User: The target is integration host factor subunit alpha from Alphaproteobacteria.

Target sequence: MKGDTLTRADLCEAVHEEVGLSRHECSQLVERTLDLVAEALERGETVKLSGFGVFQVRDKRARMGRNPKTGEPAAIDPRRVISFRASQIMKSRVDGSNGAGHAG

Starting minibinder: ERERHLRILARLRAPARPAEVNFGPPRSEIHALEQAPPAFVVGILMRAARATGSPRRERQYALAFGEGVRESLRERGLEFRIQ

Predicted starting complex, target first:
Amino acid sequence: MKGDTLTRADLCEAVHEEVGLSRHECSQLVERTLDLVAEALERGETVKLSGFGVFQVRDKRARMGRNPKTGEPAAIDPRRVISFRASQIMKSRVDGSNGAGHAG
Amino acid sequence: ERERHLRILARLRAPARPAEVNFGPPRSEIHALEQAPPAFVVGILMRAARATGSPRRERQYALAFGEGVRESLRERGLEFRIQ
């Protein structure tokens, strides 16, 4: 398993280290958070978590494509697609050449 | 202090506070209560990731969170794509 993505257990561990609650409580915290974000996206809202990432909802509604063989409009099945992008702010914090103007 | 830990847990059970999870004019009412826990957990994850001093680690935390959301969305029949 050579994934670069941490697992849900790693999220729980990070919370556990920060707040010192039981691993079970931290796991529930993470699950609740994930569900809340998913519910927002399910309703079509963009979720931006400042300094972390952005979840975007793309409505791939039935659209009128074109049948290249007949030239007639052809409906394309609707679908809901959610994408996630990690925040670019994380990159700027350690740039070293430009980001050093803030406190700290 | 252990009392702070218990207070944090209690806040997770109470109605959630709004977070910076929306960009529209007033937040969607549907999500005002549900967004506070995301900001809280994300803040903790950001702090942990920053402690490593690695932008790669920070990205890994963000992607793990996104993958967790993907799992919840899949249960709801939604497609999910990680950039």
């Amino acid at each position: 398993m050579k994934g670069d993505t941490l697992t849900r257990a790693d999220l729980c561990e990070a919370v556990h280290e920060e707040v010192g609650l039981s691993r079970h409580e931290c796991s529930q915290l993470v699950e609740r958070t994930l569900d809340l974000v998913a519910e927002a996206l399910e309703r079509g809202e963009t979720v931006k978590l400042s300094g972390f990432g952005v979840f975007q909802v793309r409505d791939k509604r039935a659209r009128m494509g074109r049948n290249p063989k007949t030239g007639e409009p052809a409906a394309i099945d609707p679908r809901r697609v959610i994408s996630f992008r990690a925040s670019q702010i994380m990159k700027s914090r350690v740039d070293g050449s430009n980001g050093a103007g803030h406190a700290g | 202090e252990r009392e702070r830990h218990l207070r944090i847990l209690a806040r997770l059970r109470a109605p959630a506070r709004p977070a910076e999870v929306n960009f529209g004019p007033p937040r969607s009412e549907i999500h005002a209560l549900e967004q506070a826990p995301p900001a809280f957990v994300v803040g903790i994850l950001m702090r942990a990731a920053r402690a490593t001093g690695s932008p790669r680690r920070e990205r890994q935390y963000a992607l793990a969170f996104g993958e967790g959301v993907r799992e919840s969305l899949r249960e709801r029949g939604l497609e999910f794509r990680i950039q």

All structures and binding outcomes here come from computation, not measurement.

In the first round, binder F65 sits among target L11, T33, L34, V37, L49, F52 and F55, while binder R81 makes backbone hydrogen bonds with target I82 and F84. Do F65→H and R81→Y weaken predicted binding?

Advisor: Yes, it is predicted to be far weaker, so the starting design remains the baseline. The variant cannot be placed reliably on the target. Smaller, polar histidine probably suits that hydrophobic pocket poorly, though R81→Y may contribute.

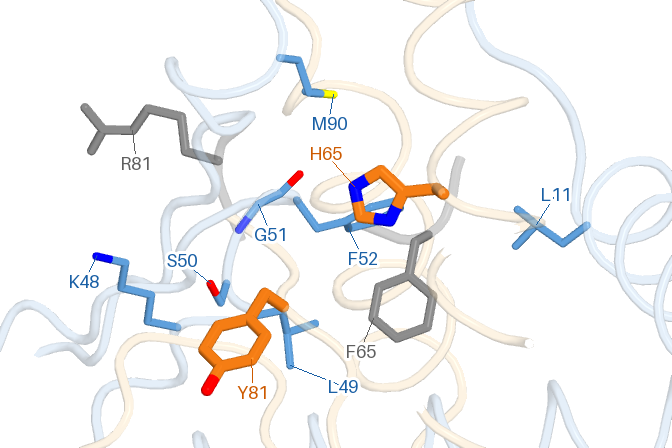
F65→H and R81→Y on the earlier pose, with old side chains gray, new ones orange and target residues, including L11, L49 and F52, blue. Each close-up shows one of several predicted models, with close polar atoms joined by dashes; the text goes by what most predictions agree on, which may be fewer bonds.

User: Binder I8 in helix 1 has no steady contact, and A62 in helix 3 touches target F52. With I8→P and A62→L, would you expect a stronger or weaker binder?

Advisor: Neither; predicted binding is comparable, and the baseline stays. Proline makes no lasting contact, while leucine reaches target F52, F84 and M90. The pose shifts and binder L12 leaves target L29, so gains and losses may cancel.

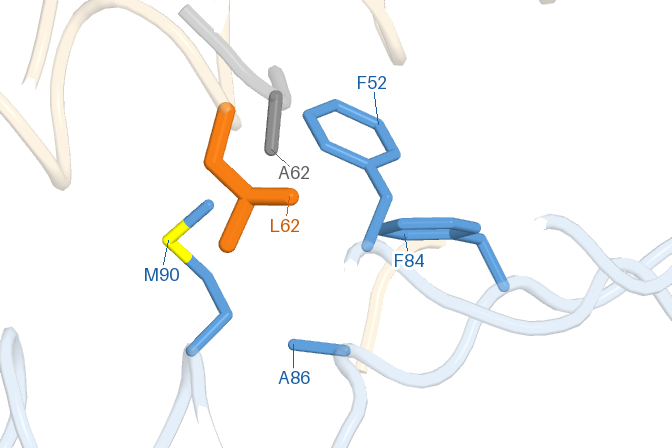
A62→L beside target F52, F84 and M90.

User: Binder V41 in helix 2 rests against target L29 and T33. Will V41→S let the modelled binder engage more strongly?

Advisor: No, less strongly by prediction, so valine stays. No dependable pose emerges. Serine is smaller and polar, and probably gives up useful nonpolar packing against the target helix.

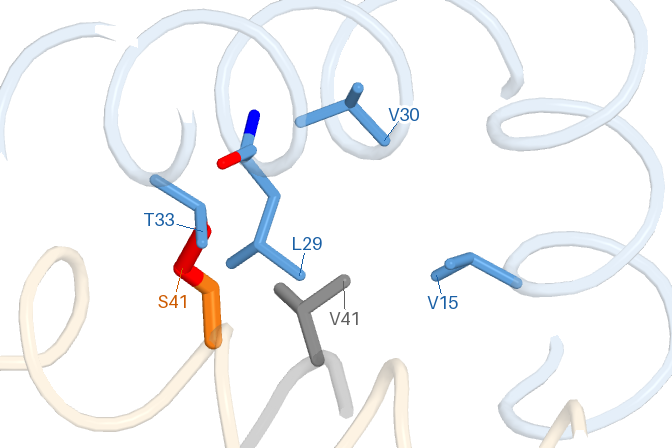
V41→S with target L29, V30 and T33.

User: In helix 3, binder Q60 touches target D4 and L6 and hydrogen-bonds to the D4 backbone. Binder S72 hydrogen-bonds to target D35. How should Q60→R with S72→R rank against the baseline?

Advisor: Level in predicted binding, and neither is kept. Binder R60 adds a hydrogen bond to the backbone of target M1. Binder R72 touches target L34 and forms a salt bridge with D35, but the nearby positive charge of target R8 may offset that.

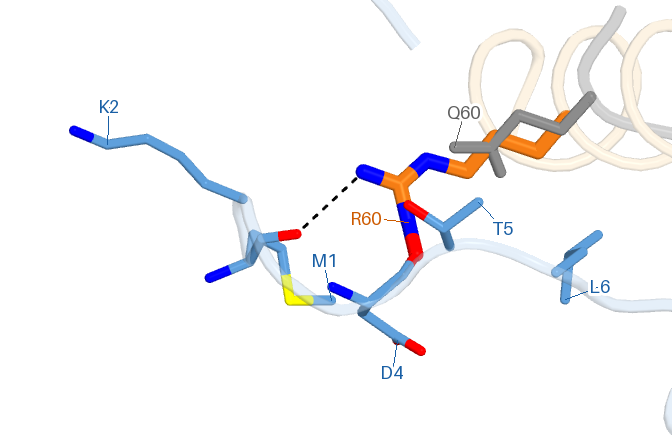
Q60→R near target M1, D4 and L6.

User: Binder A62 touches target F52, and the binder's terminal Q83 pairs backbones with target F84. Would A62→I with Q83→L be expected to bind more weakly or more strongly?

Advisor: Probably neither; the predictions are roughly equal, and the baseline holds. Isoleucine contacts target F52, F84 and M90. Leucine meets target S83, but its backbone bond to F84 is lost, possibly cancelling the extra packing.

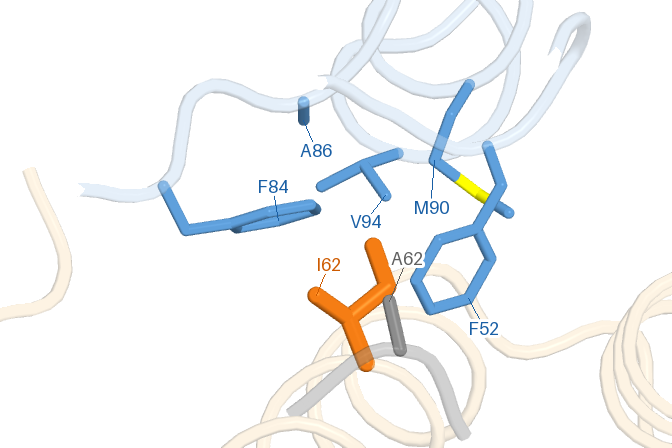
A62→I among target F52, F84 and M90.

User: Binder S28 lies in a loop without a steady partner, and A62 meets target F52. Determine whether S28→H with A62→V retains, exceeds or falls short of the baseline's predicted binding.

Advisor: It is predicted to retain it, and neither change carries forward. Histidine finds no regular partner, while valine reaches target F52, F84 and M90. This patch seems to accept larger aliphatic side chains without needing them.

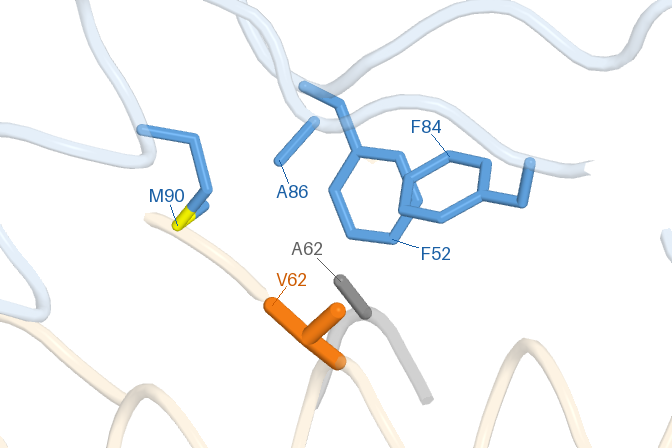
A62→V facing target F52, F84 and M90.

User: Binder F80, in the C-terminal loop, lies against target F55, I82 and F84. Does F80→L make this a weaker binder in the predictions?

Advisor: No, it is predicted to be a far stronger one, and becomes the baseline. Leucine keeps those partners and adds target S83. The pose shifts: binder L78 reaches target I82, binder R81 touches target S83, and binder R76 forms a salt bridge with target D35, although binder E79 loses its backbone bond to target I82. A smaller, still hydrophobic side chain may let the loop settle better along the target strand.

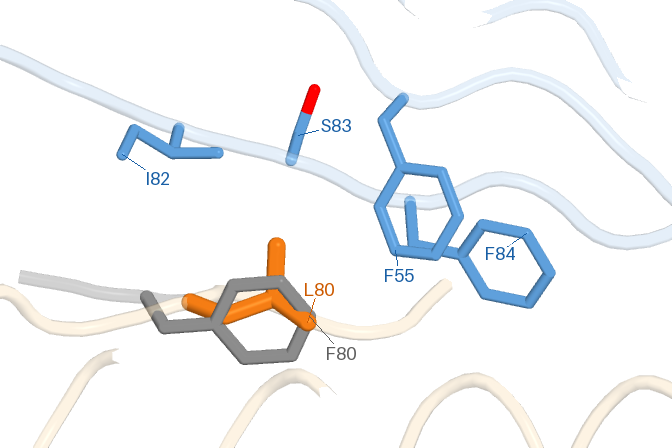
F80→L against target F55, I82, S83 and F84.

User: Binder H31 in helix 2 has no consistent contact, and binder I82 in the terminal loop touches target F84. If H31→E and I82→F were made, would you predict a stronger or weaker binder?

Advisor: Neither; computed binding is comparable, so both are dropped. Glutamate only grazes target R43, and phenylalanine still meets target F84, apparently exchanging one adequate hydrophobic contact for another.

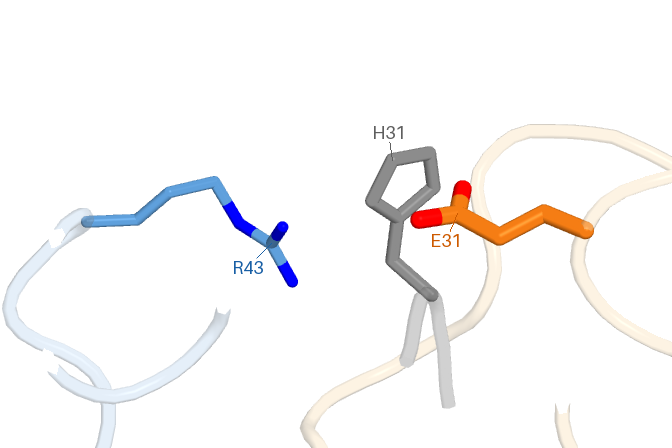
H31→E near target R43, with the old binder laid onto the new pose.

User: Binder R13 in helix 1 and E29 in helix 2 both lack steady target contacts. Will R13→D and E29→D let the modelled binder engage more strongly?

Advisor: No, about as strongly by prediction, leaving the baseline unchanged. The pose shifts, but neither aspartate finds a lasting partner, which probably explains why even a charge reversal matters little.

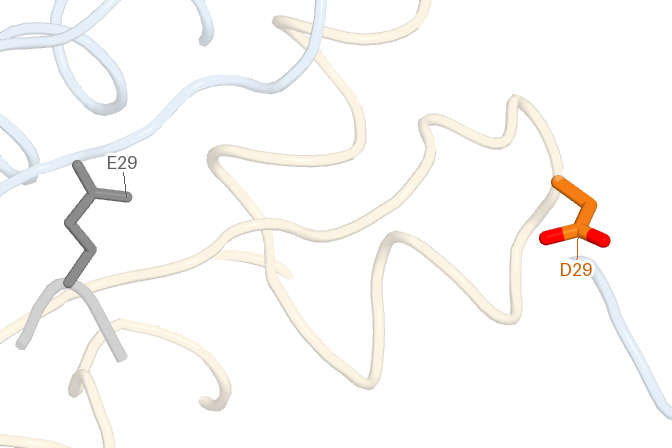
E29→D, with the old binder laid onto the new pose and no target residue close enough to draw.

User: In the baseline's helix 2, P37 has no stable contact and P38 touches target T33. Where should P37→I with P38→A rank?

Advisor: Above the baseline in predicted binding, so both join F80→L in a new baseline. Isoleucine lies against target L29, and alanine keeps target T33. Helix 1 also engages: binder R7 forms a salt bridge with target E25, and binder R11 and L12 meet target L21 and V19, respectively. Added hydrophobic contact and a more regular helix without the prolines could both help, but neither change can be credited alone.

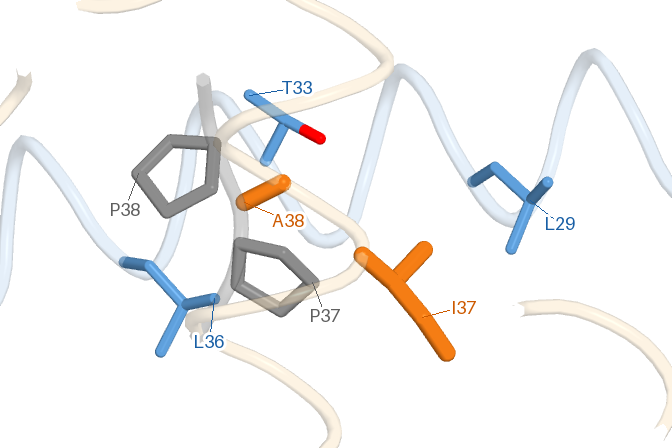
P37→I and P38→A beside target L29, T33 and L36.

User: Binder R59 in helix 3 just brushes target A86. Would R59→M be expected to bind more weakly than the baseline, or more strongly?

Advisor: Probably neither; it is computed to be roughly equal and is not adopted. Methionine contacts target A86, M90, K91 and V94, while binder R7 loses its salt bridge. The added packing may be too peripheral to matter.

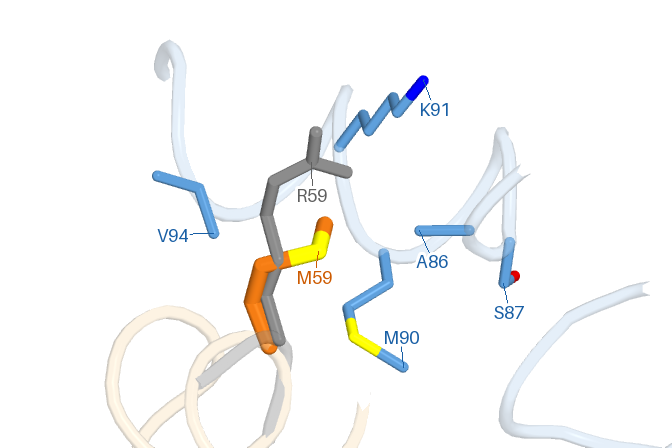
R59→M near target A86, M90, K91 and V94.

User: Binder M46 in helix 2 lies against target L49, S50 and F52. Does M46→L retain, exceed or fall short of the baseline's predicted binding?

Advisor: It retains it in the predictions, and methionine stays. Leucine contacts target G51 and F52, suggesting that a similarly sized hydrophobic side chain serves about equally well.

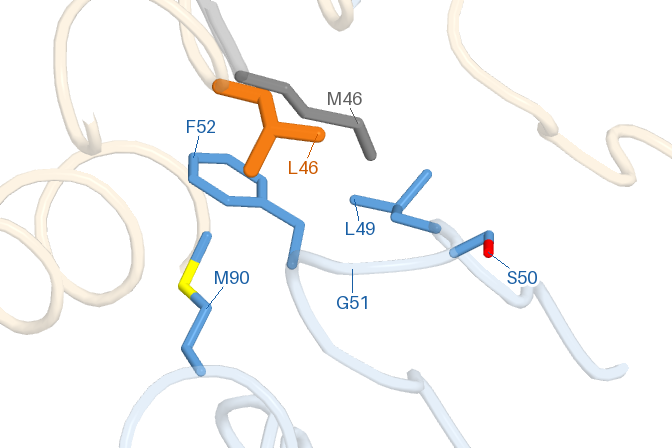
M46→L alongside target L49, S50, G51 and F52.

User: Binder M46 touches target L49, S50 and F52, while binder E58 in helix 3 touches target I89. Do M46→W and E58→L weaken predicted binding?

Advisor: Yes, the prediction is weaker, and the baseline stands. Tryptophan hydrogen-bonds to the backbone of target G51 and contacts G51, F52 and M90; leucine also meets M90. Binder L45 and Y61 both lose target F52, so the bulky ring may displace its neighbours, although the effect of E58→L cannot be separated.

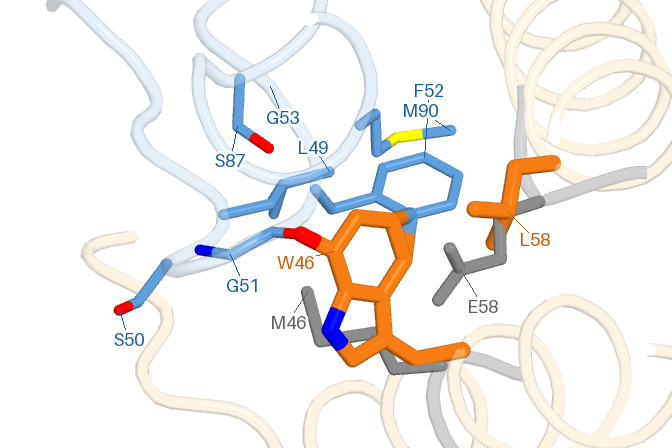
M46→W and E58→L with target G51, F52 and M90.

User: In helix 3, binder F65 nestles among target T33, L34, V37, L49, F52 and F55, while binder G68 skims target R8 and L34. Would you expect F65→K with G68→Y to give a stronger or weaker binder?

Advisor: Far weaker, according to the prediction, so neither is kept. Lysine holds only target F52. Tyrosine hydrogen-bonds to target R8 and touches L11 and L34. Replacing the pocket's aromatic ring with a charged chain is the likely cost, though the added bulk at binder position 68 could also hurt.

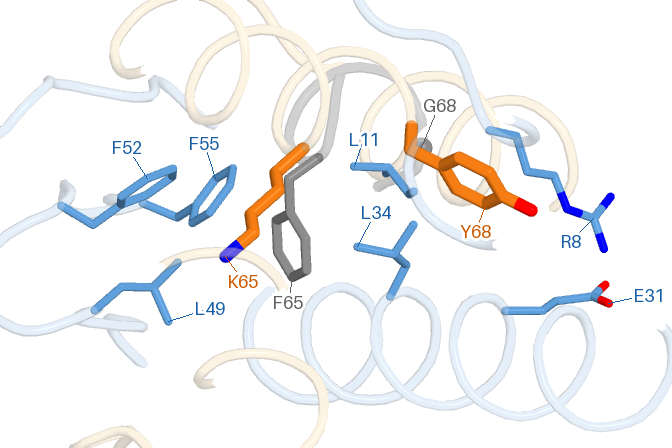
F65→K and G68→Y among target R8, L11, L34, F52 and F55.

User: Binder F65 fills that same pocket, and binder M46 meets target L49, S50 and F52. Will M46→F and F65→Y let the modelled binder engage more strongly?

Advisor: No, far less strongly by prediction, and the baseline stays. Binder F46 touches target G51 and F52. Binder Y65 keeps target L34, L49, F52 and F55 but loses T33 and V37. The pocket may resist a buried hydroxyl, consistent with the histidine and lysine rounds, but an aromatic ring at binder position 46 may share the blame.

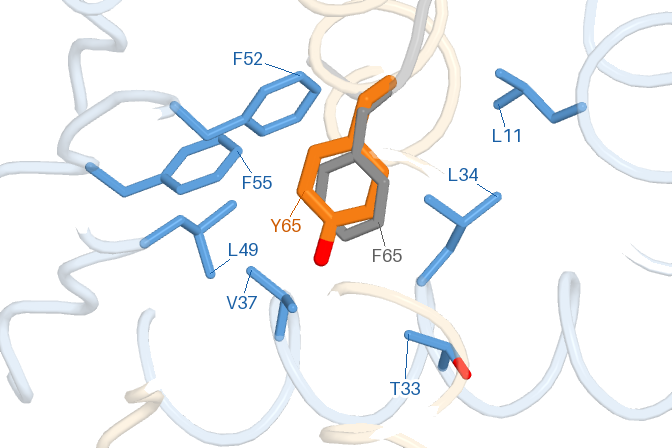
F65→Y amid target T33, L34, V37, L49, F52 and F55.

User: Binder Q60 touches target D4 and L6 and hydrogen-bonds to the D4 backbone. How should Q60→R alone rank against the baseline?

Advisor: Level with it in predicted binding, so glutamine stays. Arginine preserves those contacts and adds a salt bridge with target D4. A charge pair near the chain's end is probably exposed to water and worth little.

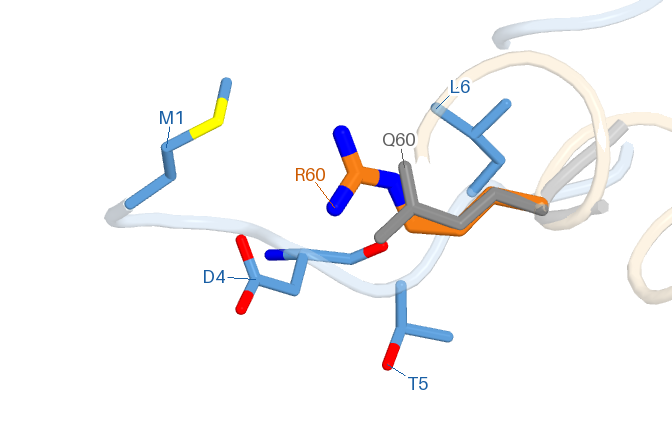
Q60→R beside target D4, T5 and L6.

User: Which design ranks best overall, and what does this target want from a binder?

Advisor: The best carries F80→L, P37→I and P38→A, and is predicted to bind far more strongly than the start.

Final sequence: ERERHLRILARLRAPARPAEVNFGPPRSEIHALEQAIAAFVVGILMRAARATGSPRRERQYALAFGEGVRESLRERGLELRIQ

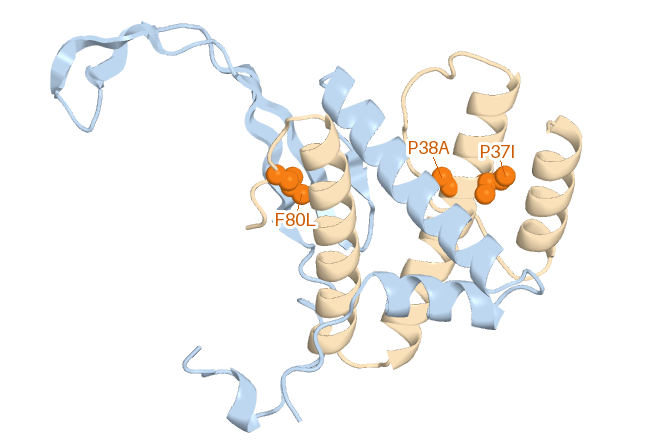
The final complex, with the target pale blue, the binder pale orange and side chains that differ from the start as orange spheres.

The predictions favor a closely fitted hydrophobic core. That means phenylalanine at binder position 65, in the pocket around target L34, V37, L49, F52 and F55, and leucine rather than phenylalanine at binder position 80, beside the backbone pairing with target I82 and F84. In helix 2, they favor valine at 41 and isoleucine and alanine together at 37 and 38, facing target L29 and T33, with methionine or leucine at 46 against target F52.

They argue against serine at binder position 41 and, less certainly because the changes come in pairs, against polar or charged groups at 65, aromatic bulk at 46 and the prolines at 37 and 38. Extra hydrophobic contact at 59 or 62 and new salt bridges at 60 or 72 bring no clear predicted gain, so fit in the core appears to matter more than added contacts around it.